Side-chain replacements in an antibody Fv against a Bacteroidota regulatory protein

The starting design was an antibody Fv that sat against a regulatory protein from Bacteroidota mainly through its heavy-chain loops. Its structures and the binding effects described here, however reasonable they look, were predicted by computation and not measured.

Target sequence: MNYRIKEVCRRKGLMMKDLAEKLGMTEVGLSKSLNGNPTVSRLEEIAKVLDVDFMELFEREDGTITCPNCGKKFKMMD

Starting design: VH: QVQLVQSGAEVKKPGSSVKVSCKASGGSSSNVFIGWVRQAPGQGLEWMGVILLFAGITDYPQRFQGRVTITADESTATAYMELRSLRSDDTAVYYCARNSGYGYYPTPFPYWGQGTLVTVSS VL: DIQMTQSPSSLSASVGDRVTITCRASDMISNYLNWYQHKPGEAPKLLIYSASTLYTGVPSRFSGSGSGTDFTLTINNLQPEDFATYYCQQDLSSLTSFGGGTKVEIK

This is the structural model for those sequences.
Amino acid sequence: MNYRIKEVCRRKGLMMKDLAEKLGMTEVGLSKSLNGNPTVSRLEEIAKVLDVDFMELFEREDGTITCPNCGKKFKMMD
Amino acid sequence: QVQLVQSGAEVKKPGSSVKVSCKASGGSSSNVFIGWVRQAPGQGLEWMGVILLFAGITDYPQRFQGRVTITADESTATAYMELRSLRSDDTAVYYCARNSGYGYYPTPFPYWGQGTLVTVSS
Amino acid sequence: DIQMTQSPSSLSASVGDRVTITCRASDMISNYLNWYQHKPGEAPKLLIYSASTLYTGVPSRFSGSGSGTDFTLTINNLQPEDFATYYCQQDLSSLTSFGGGTKVEIK
Repeated sequence: MNYRIKEVCRRKGLMMKDLAEKLGMTEVGLSKSLNGNPTVSRLEEIAKVLDVDFMELFEREDGTITCPNCGKKFKMMD
Repeated sequence: QVQLVQSGAEVKKPGSSVKVSCKASGGSSSNVFIGWVRQAPGQGLEWMGVILLFAGITDYPQRFQGRVTITADESTATAYMELRSLRSDDTAVYYCARNSGYGYYPTPFPYWGQGTLVTVSS
Repeated sequence: DIQMTQSPSSLSASVGDRVTITCRASDMISNYLNWYQHKPGEAPKLLIYSASTLYTGVPSRFSGSGSGTDFTLTINNLQPEDFATYYCQQDLSSLTSFGGGTKVEIK
């Protein structure tokens, strides 16, 4: 589960090695953790270090929203 | 309008396992966390762990690591908590609880299931 | 793990009283503290989150204060429906924990 973490690092001007150092891990150790099943608390720690919302760590393919009055789903428009 | 409906009460023998379900309905957010809390007779609330519903990622306190498995079926918005190797002191009411779903935060829990009594007796 | 210590473990009070319940964290948790009310046969109810923010629909006679390690729940003008057990919860992260509870009983 590291799909967006590398993208977020790049956007924040950080290398994966910088993130690993801040977490007290090796870069290889971080990569292995992210390719496995990281815990919620590990991902919370990563989000705090990167200064992003937790949900930014995940890919979001579905841009739909639910109408609160009628229950219909609409594609989110910018 | 968020509702959490849990499976019914269970009577179990020591050494067996129990799997309690929690179906979430209502709400409109993809950042739903389902947490599990139990209360044994005469005791306080005890945290058991959490799942992020859409991603299936979990976290457990160390005391339950290895004995509890929390899973989810995103298509039905249902979480499951399985407790293995039951002992008599696992007799408790088991609650599921849900975060608000707006913004990021696995807690606090404004929404709770009705509770499921699990009795473990010889 | 961050341990939460509530005191007192129980108290007796009358309708109309002001009661105060305290909660202490073993480490700094800023304002990441929630309060719940729990009555027998019912699910817990969220009262206060972020130490002092009242949850929607909670009567204003409930209030929370504190930050860091020491927190207080105050109930002014205690009502018959307020006799319950109250729990604090630290939620600095998903590795959350509850206090031991404070039972508020009719005197």

Numbering runs sequentially along each chain, and binder residues are marked heavy or light. Heavy N31, F33, L52, F54, I57 and Y104 covered a hydrophobic patch formed by target V40, F54, M55 and F58. Beside it, heavy T58 made a backbone-to-backbone hydrogen bond with target V40, and heavy D59 hydrogen-bonded to target S41. Light S94 bonded to target S41 and E44, and light L95 rested against target S41.

Light D91N, in CDR-L3, was predicted to bind more tightly than the start and became the working design. Neither residue held a steady contact with the target, so removing the charge presumably acted indirectly. Heavy Y104 gained contact with target D53, and heavy Y105 packed against and hydrogen-bonded to target E44. Meanwhile, light S94 lost hydrogen bonds to target S41 and E44, and light L95 left target S41.

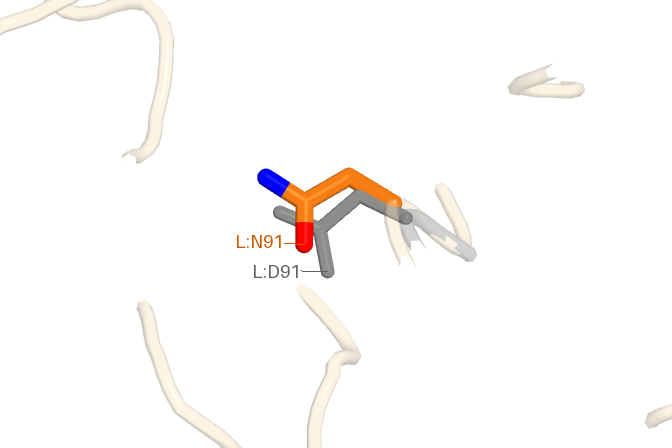
Light D91N, with the old binder laid onto the new pose and no target residue near enough to draw; close-ups show old side chains in gray, new ones in orange and target residues in blue. The close-ups each come from a single predicted structure, whose polar contacts are dashed; some don't hold up in repeat predictions, and the text doesn't count them.

With heavy S28T and light S93I together, computed binding went down sharply. Heavy S28 in CDR-H1 had only grazed target M77, as light S93 in CDR-L3 had target E44. The mutant could not be placed reliably. Its branched side chains may have disturbed the loops, but neither could be blamed individually.

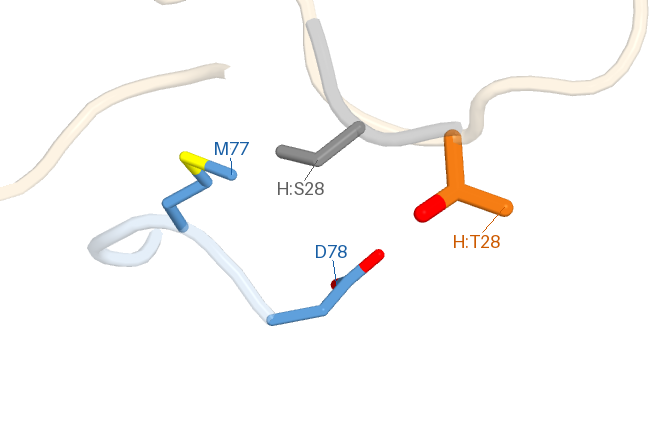
Heavy S28T with target M77 and D78.

Heavy A55K was expected to be a weaker binder than the working design. This CDR-H2 alanine had lain against target P68, its backbone hydrogen-bonded to target N69. The mutant's pose was uncertain; a long, charged lysine may have fitted poorly where the loop approached so closely.

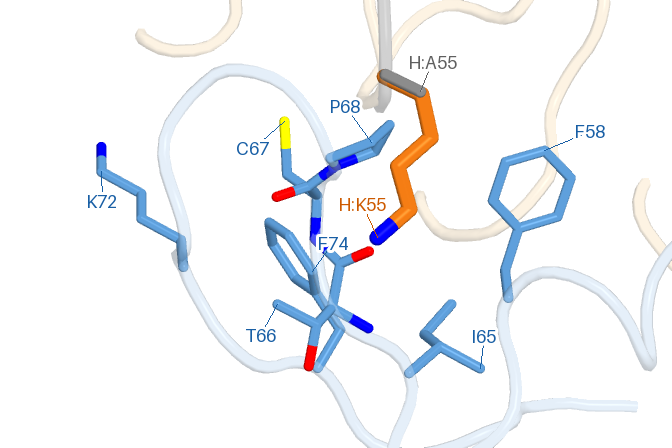
Heavy A55K laid onto the earlier pose, with target residues including I65, C67, P68 and K72.

Heavy Y105F, in CDR-H3, reduced predicted binding. Phenylalanine still touched target E44 but lacked the hydroxyl to hydrogen-bond with it, and the loop lost contacts with target D53 and F54. Light S94 and L95 regained contacts with target E44 and S41. The aromatic ring seemed to serve less well here without its polar tip.

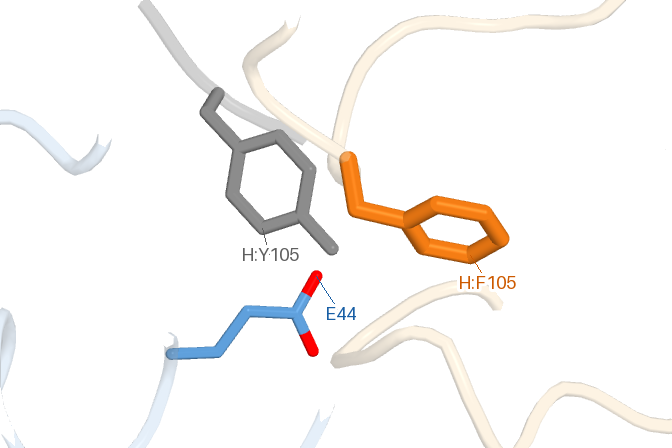
Heavy Y105F with target E44, the old binder laid onto the new pose.

The pair heavy I57R and T58S was computed to be strongly unfavorable. In CDR-H2, heavy I57 had nestled among target T39, V40, L43 and F58, next to the backbone bond from heavy T58 to target V40. No dependable pose emerged. Forcing a charge into that largely nonpolar site was a likely cause, although the replacements were not separated.

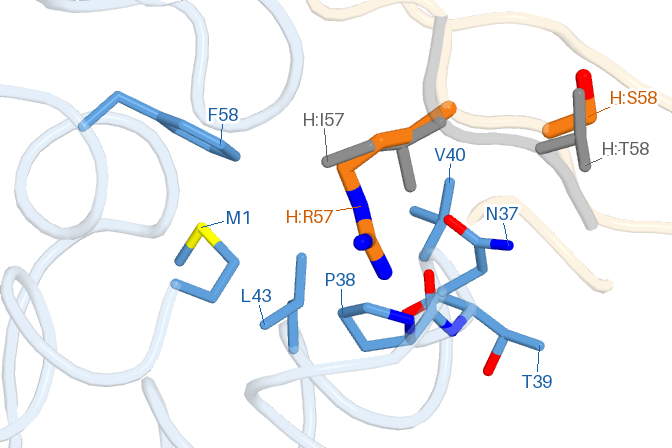
Heavy I57R and T58S laid onto the earlier pose, with target residues including T39, V40, L43 and F58.

Heavy L52M left predicted binding essentially unchanged and was not kept. The methionine preserved this CDR-H2 position's contacts with target F54 and F58 and reached target M55, while light S94 regained a bond to target E44. However, heavy F54 lost its packing against target M55 and F58, suggesting that gains and losses cancelled.

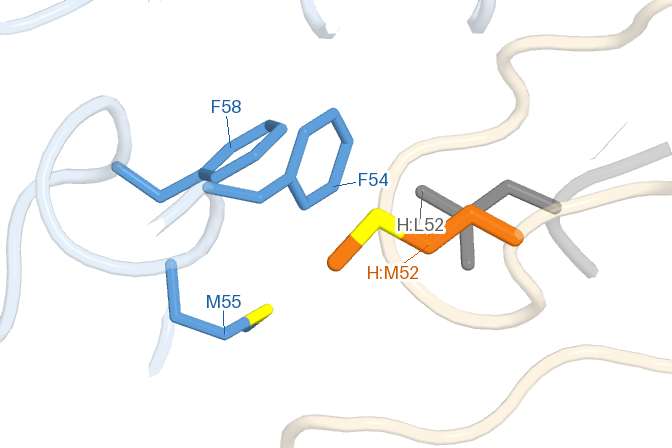
Heavy L52M with target F54, M55 and F58.

The heavy D59M mutant was predicted to bind far more weakly. The CDR-H2 aspartate had touched target T39 and V40 and hydrogen-bonded to both the backbone and side chain of target S41. Methionine cannot reproduce that carboxylate bonding, which probably explained why the complex could not be modelled with confidence.

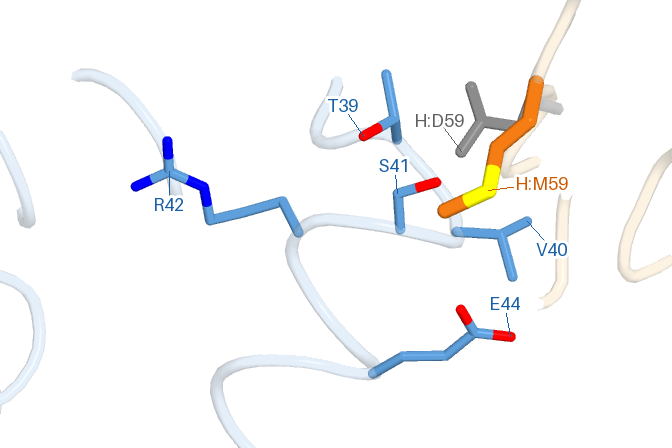
Heavy D59M laid onto the earlier pose, with target T39, V40, S41, R42 and E44.

Heavy Y102N was computed to be neutral, and the tyrosine stayed. Both residues merely brushed target D78 from CDR-H3, so there was apparently little interaction to lose or gain.

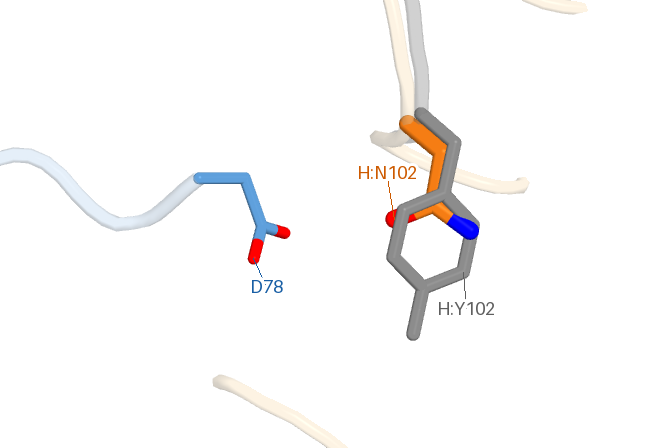
Heavy Y102N with target D78.

After heavy S30L, computed binding stayed level, and the working design was retained. The CDR-H1 serine had skimmed target M55, I65 and K75 to M77, whereas leucine packed against target I65, F74 and M76. Light L95 regained target S41, but heavy Y105 lost its backbone bond to target D53, possibly offsetting the added hydrophobic contact.

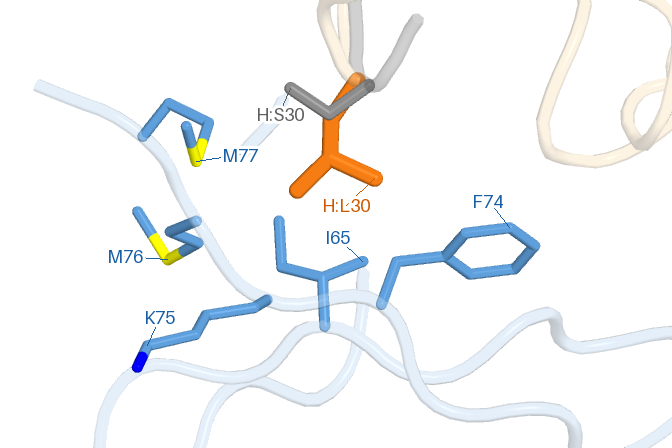
Heavy S30L with target I65, F74, K75, M76 and M77.

Combining heavy S30Q and N31I left predicted binding about the same, and neither was adopted. Glutamine lay against target F74, and isoleucine extended the asparagine's contact with target M55 to include target I65. Heavy F54 lost target M55, so the packing may simply have been redistributed.

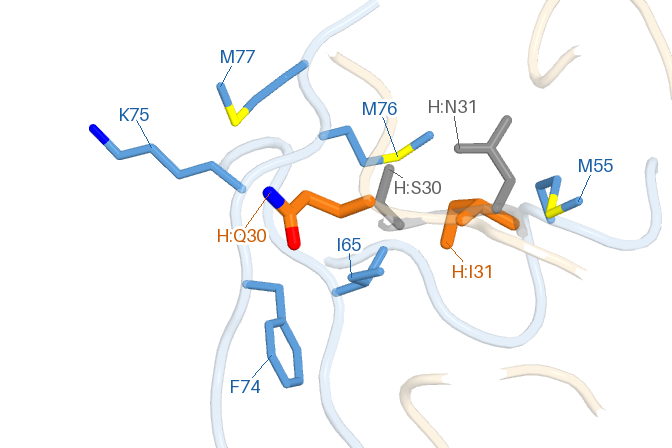
Heavy S30Q and N31I with target residues including M55, I65 and F74.

Heavy N31V with Y102F improved predicted binding, and both entered the working design. Valine packed against target I65, whereas asparagine had met target M55. Phenylalanine settled on target M76 in place of tyrosine's glancing contact with target D78. Light S94 also regained a bond to target E44, and heavy Y104 left target D53. Matching nonpolar side chains to nonpolar partners plausibly helped, though neither replacement was tested alone.

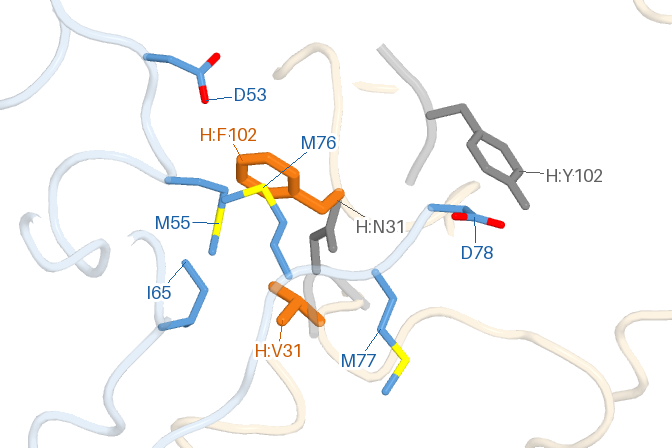
Heavy N31V and Y102F with target residues including M55, I65, M76 and D78.

Light T96S was computed to be unfavorable relative to this new working design. Neither threonine nor serine at this CDR-L3 position consistently touched the target, so the contacts did not explain the result.

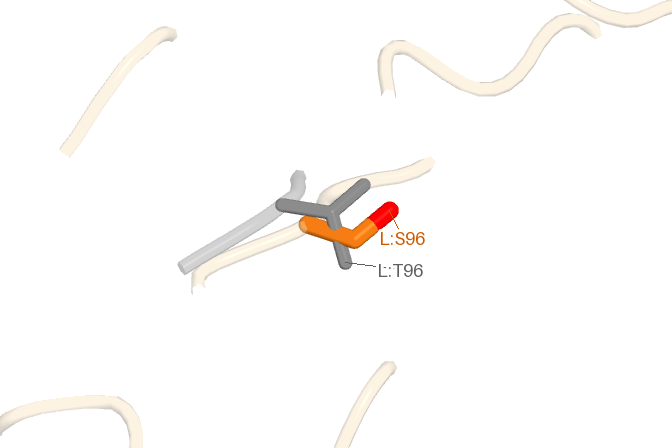
Light T96S, with no target residue near enough to draw.

Computed binding went down with heavy S30F. Serine had only skirted target F74 and K75, while phenylalanine packed against both and against target I65, M76 and M77. As with leucine, broader contact brought no predicted benefit. The ring's bulk may have carried a cost that the contacts did not reveal.

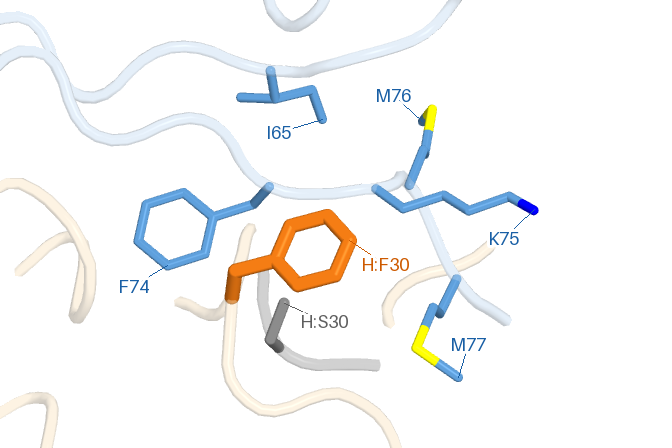
Heavy S30F with target I65, F74, K75, M76 and M77.

Heavy S29G was expected to be a weaker binder. Serine's faint contact with target M77 disappeared, and glycine made no lasting contact of its own. Since so little was lost directly, greater flexibility in CDR-H1 was a possible cause.

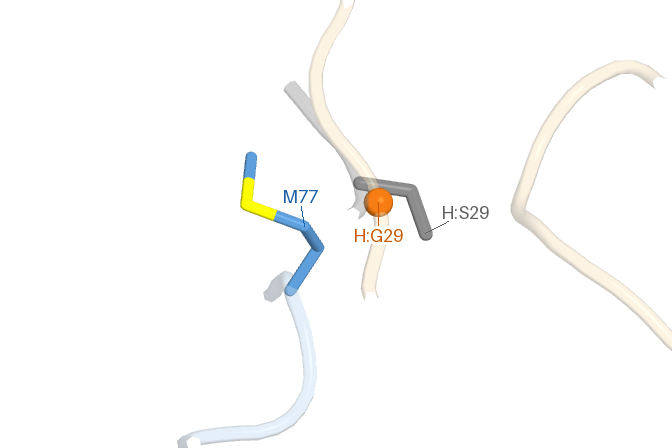
Heavy S29G with target M77.

The mutant carrying heavy Y104S and Y105K was predicted to bind far more tightly and became the working design. Heavy Y104 had by then no stable target contact, and serine only grazed target D53. Heavy Y105 had packed against target E44 and F54 and hydrogen-bonded to the former, yet lysine held no steady contact. The contacts therefore did not account for the gain. Unlike the earlier phenylalanine, lysine might have offered longer-range attraction to acidic target E44 and D53, but its effect could not be separated from the serine's.

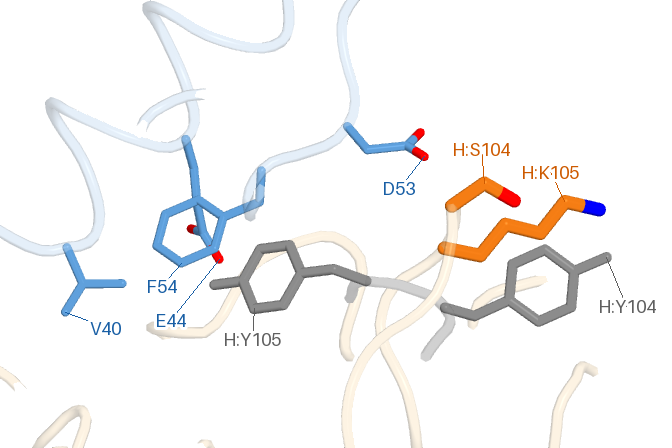
Heavy Y104S and Y105K with target V40, E44, D53 and F54.

Heavy S30N with light S94G reduced predicted binding. Asparagine touched target F74, as serine now did. Glycine kept the backbone bond to target E44 but lost light S94's side-chain bond to that residue and its packing against target V40. A salt bridge between heavy framework E74 and target K72 also disappeared. These losses probably mattered, although each replacement's share was unresolved.

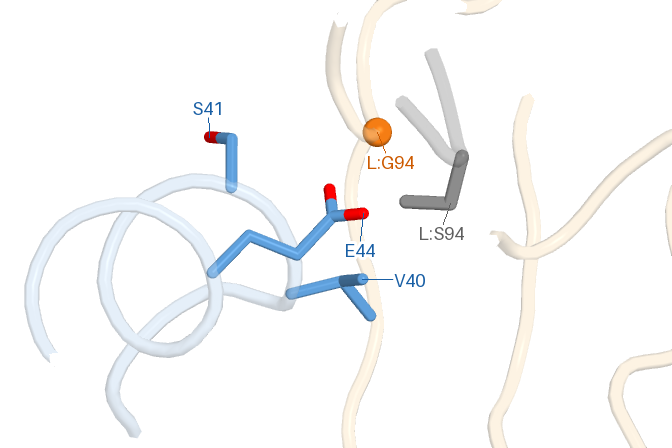
Light S94G with target V40, S41 and E44.

The best design overall carried light D91N and heavy N31V, Y102F, Y104S and Y105K. It had a confidently modelled interface and was predicted to bind far more tightly than the start.

Final design: VH: QVQLVQSGAEVKKPGSSVKVSCKASGGSSSVVFIGWVRQAPGQGLEWMGVILLFAGITDYPQRFQGRVTITADESTATAYMELRSLRSDDTAVYYCARNSGFGSKPTPFPYWGQGTLVTVSS VL: DIQMTQSPSSLSASVGDRVTITCRASDMISNYLNWYQHKPGEAPKLLIYSASTLYTGVPSRFSGSGSGTDFTLTINNLQPEDFATYYCQQNLSSLTSFGGGTKVEIK

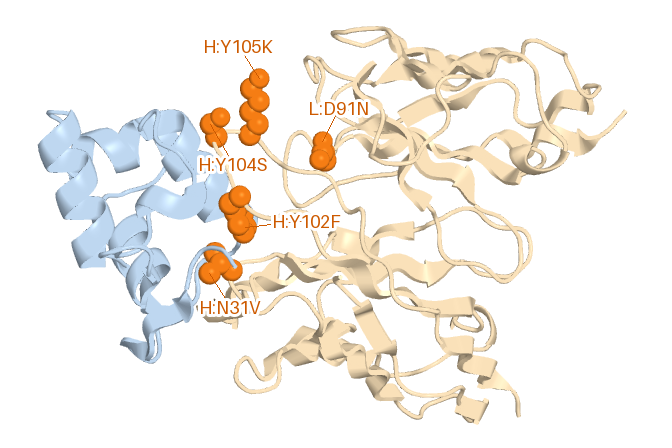
The whole final complex, with the target in pale blue, the binder in pale orange and side chains that differ from the start as orange spheres.

For this target, the predictions favored a hydrophobic core with precise polar contacts alongside. Heavy F33, L52, F54 and I57 covered target V40, L43, F54 and F58, while nonpolar heavy V31 and F102, introduced together, met target M55, I65 and M76. The polar anchors were the heavy T58 backbone on target V40, aspartate at heavy 59 on target S41 and serine at light 94 on target E44. Small residues suited heavy 55 and heavy 28 to 30, where heavy S28 and S29 ended up hydrogen-bonded to the target's tail. With little direct contact, neutral asparagine at light 91 and the serine–lysine pair at heavy 104 and 105 were also favored. The predictions argued against lysine at heavy 55, methionine at heavy 59, phenylalanine at heavy 30 or 105, glycine at heavy 29, serine at light 96 and probably a charge at heavy 57. Extra packing alone was no reliable route to tighter predicted binding.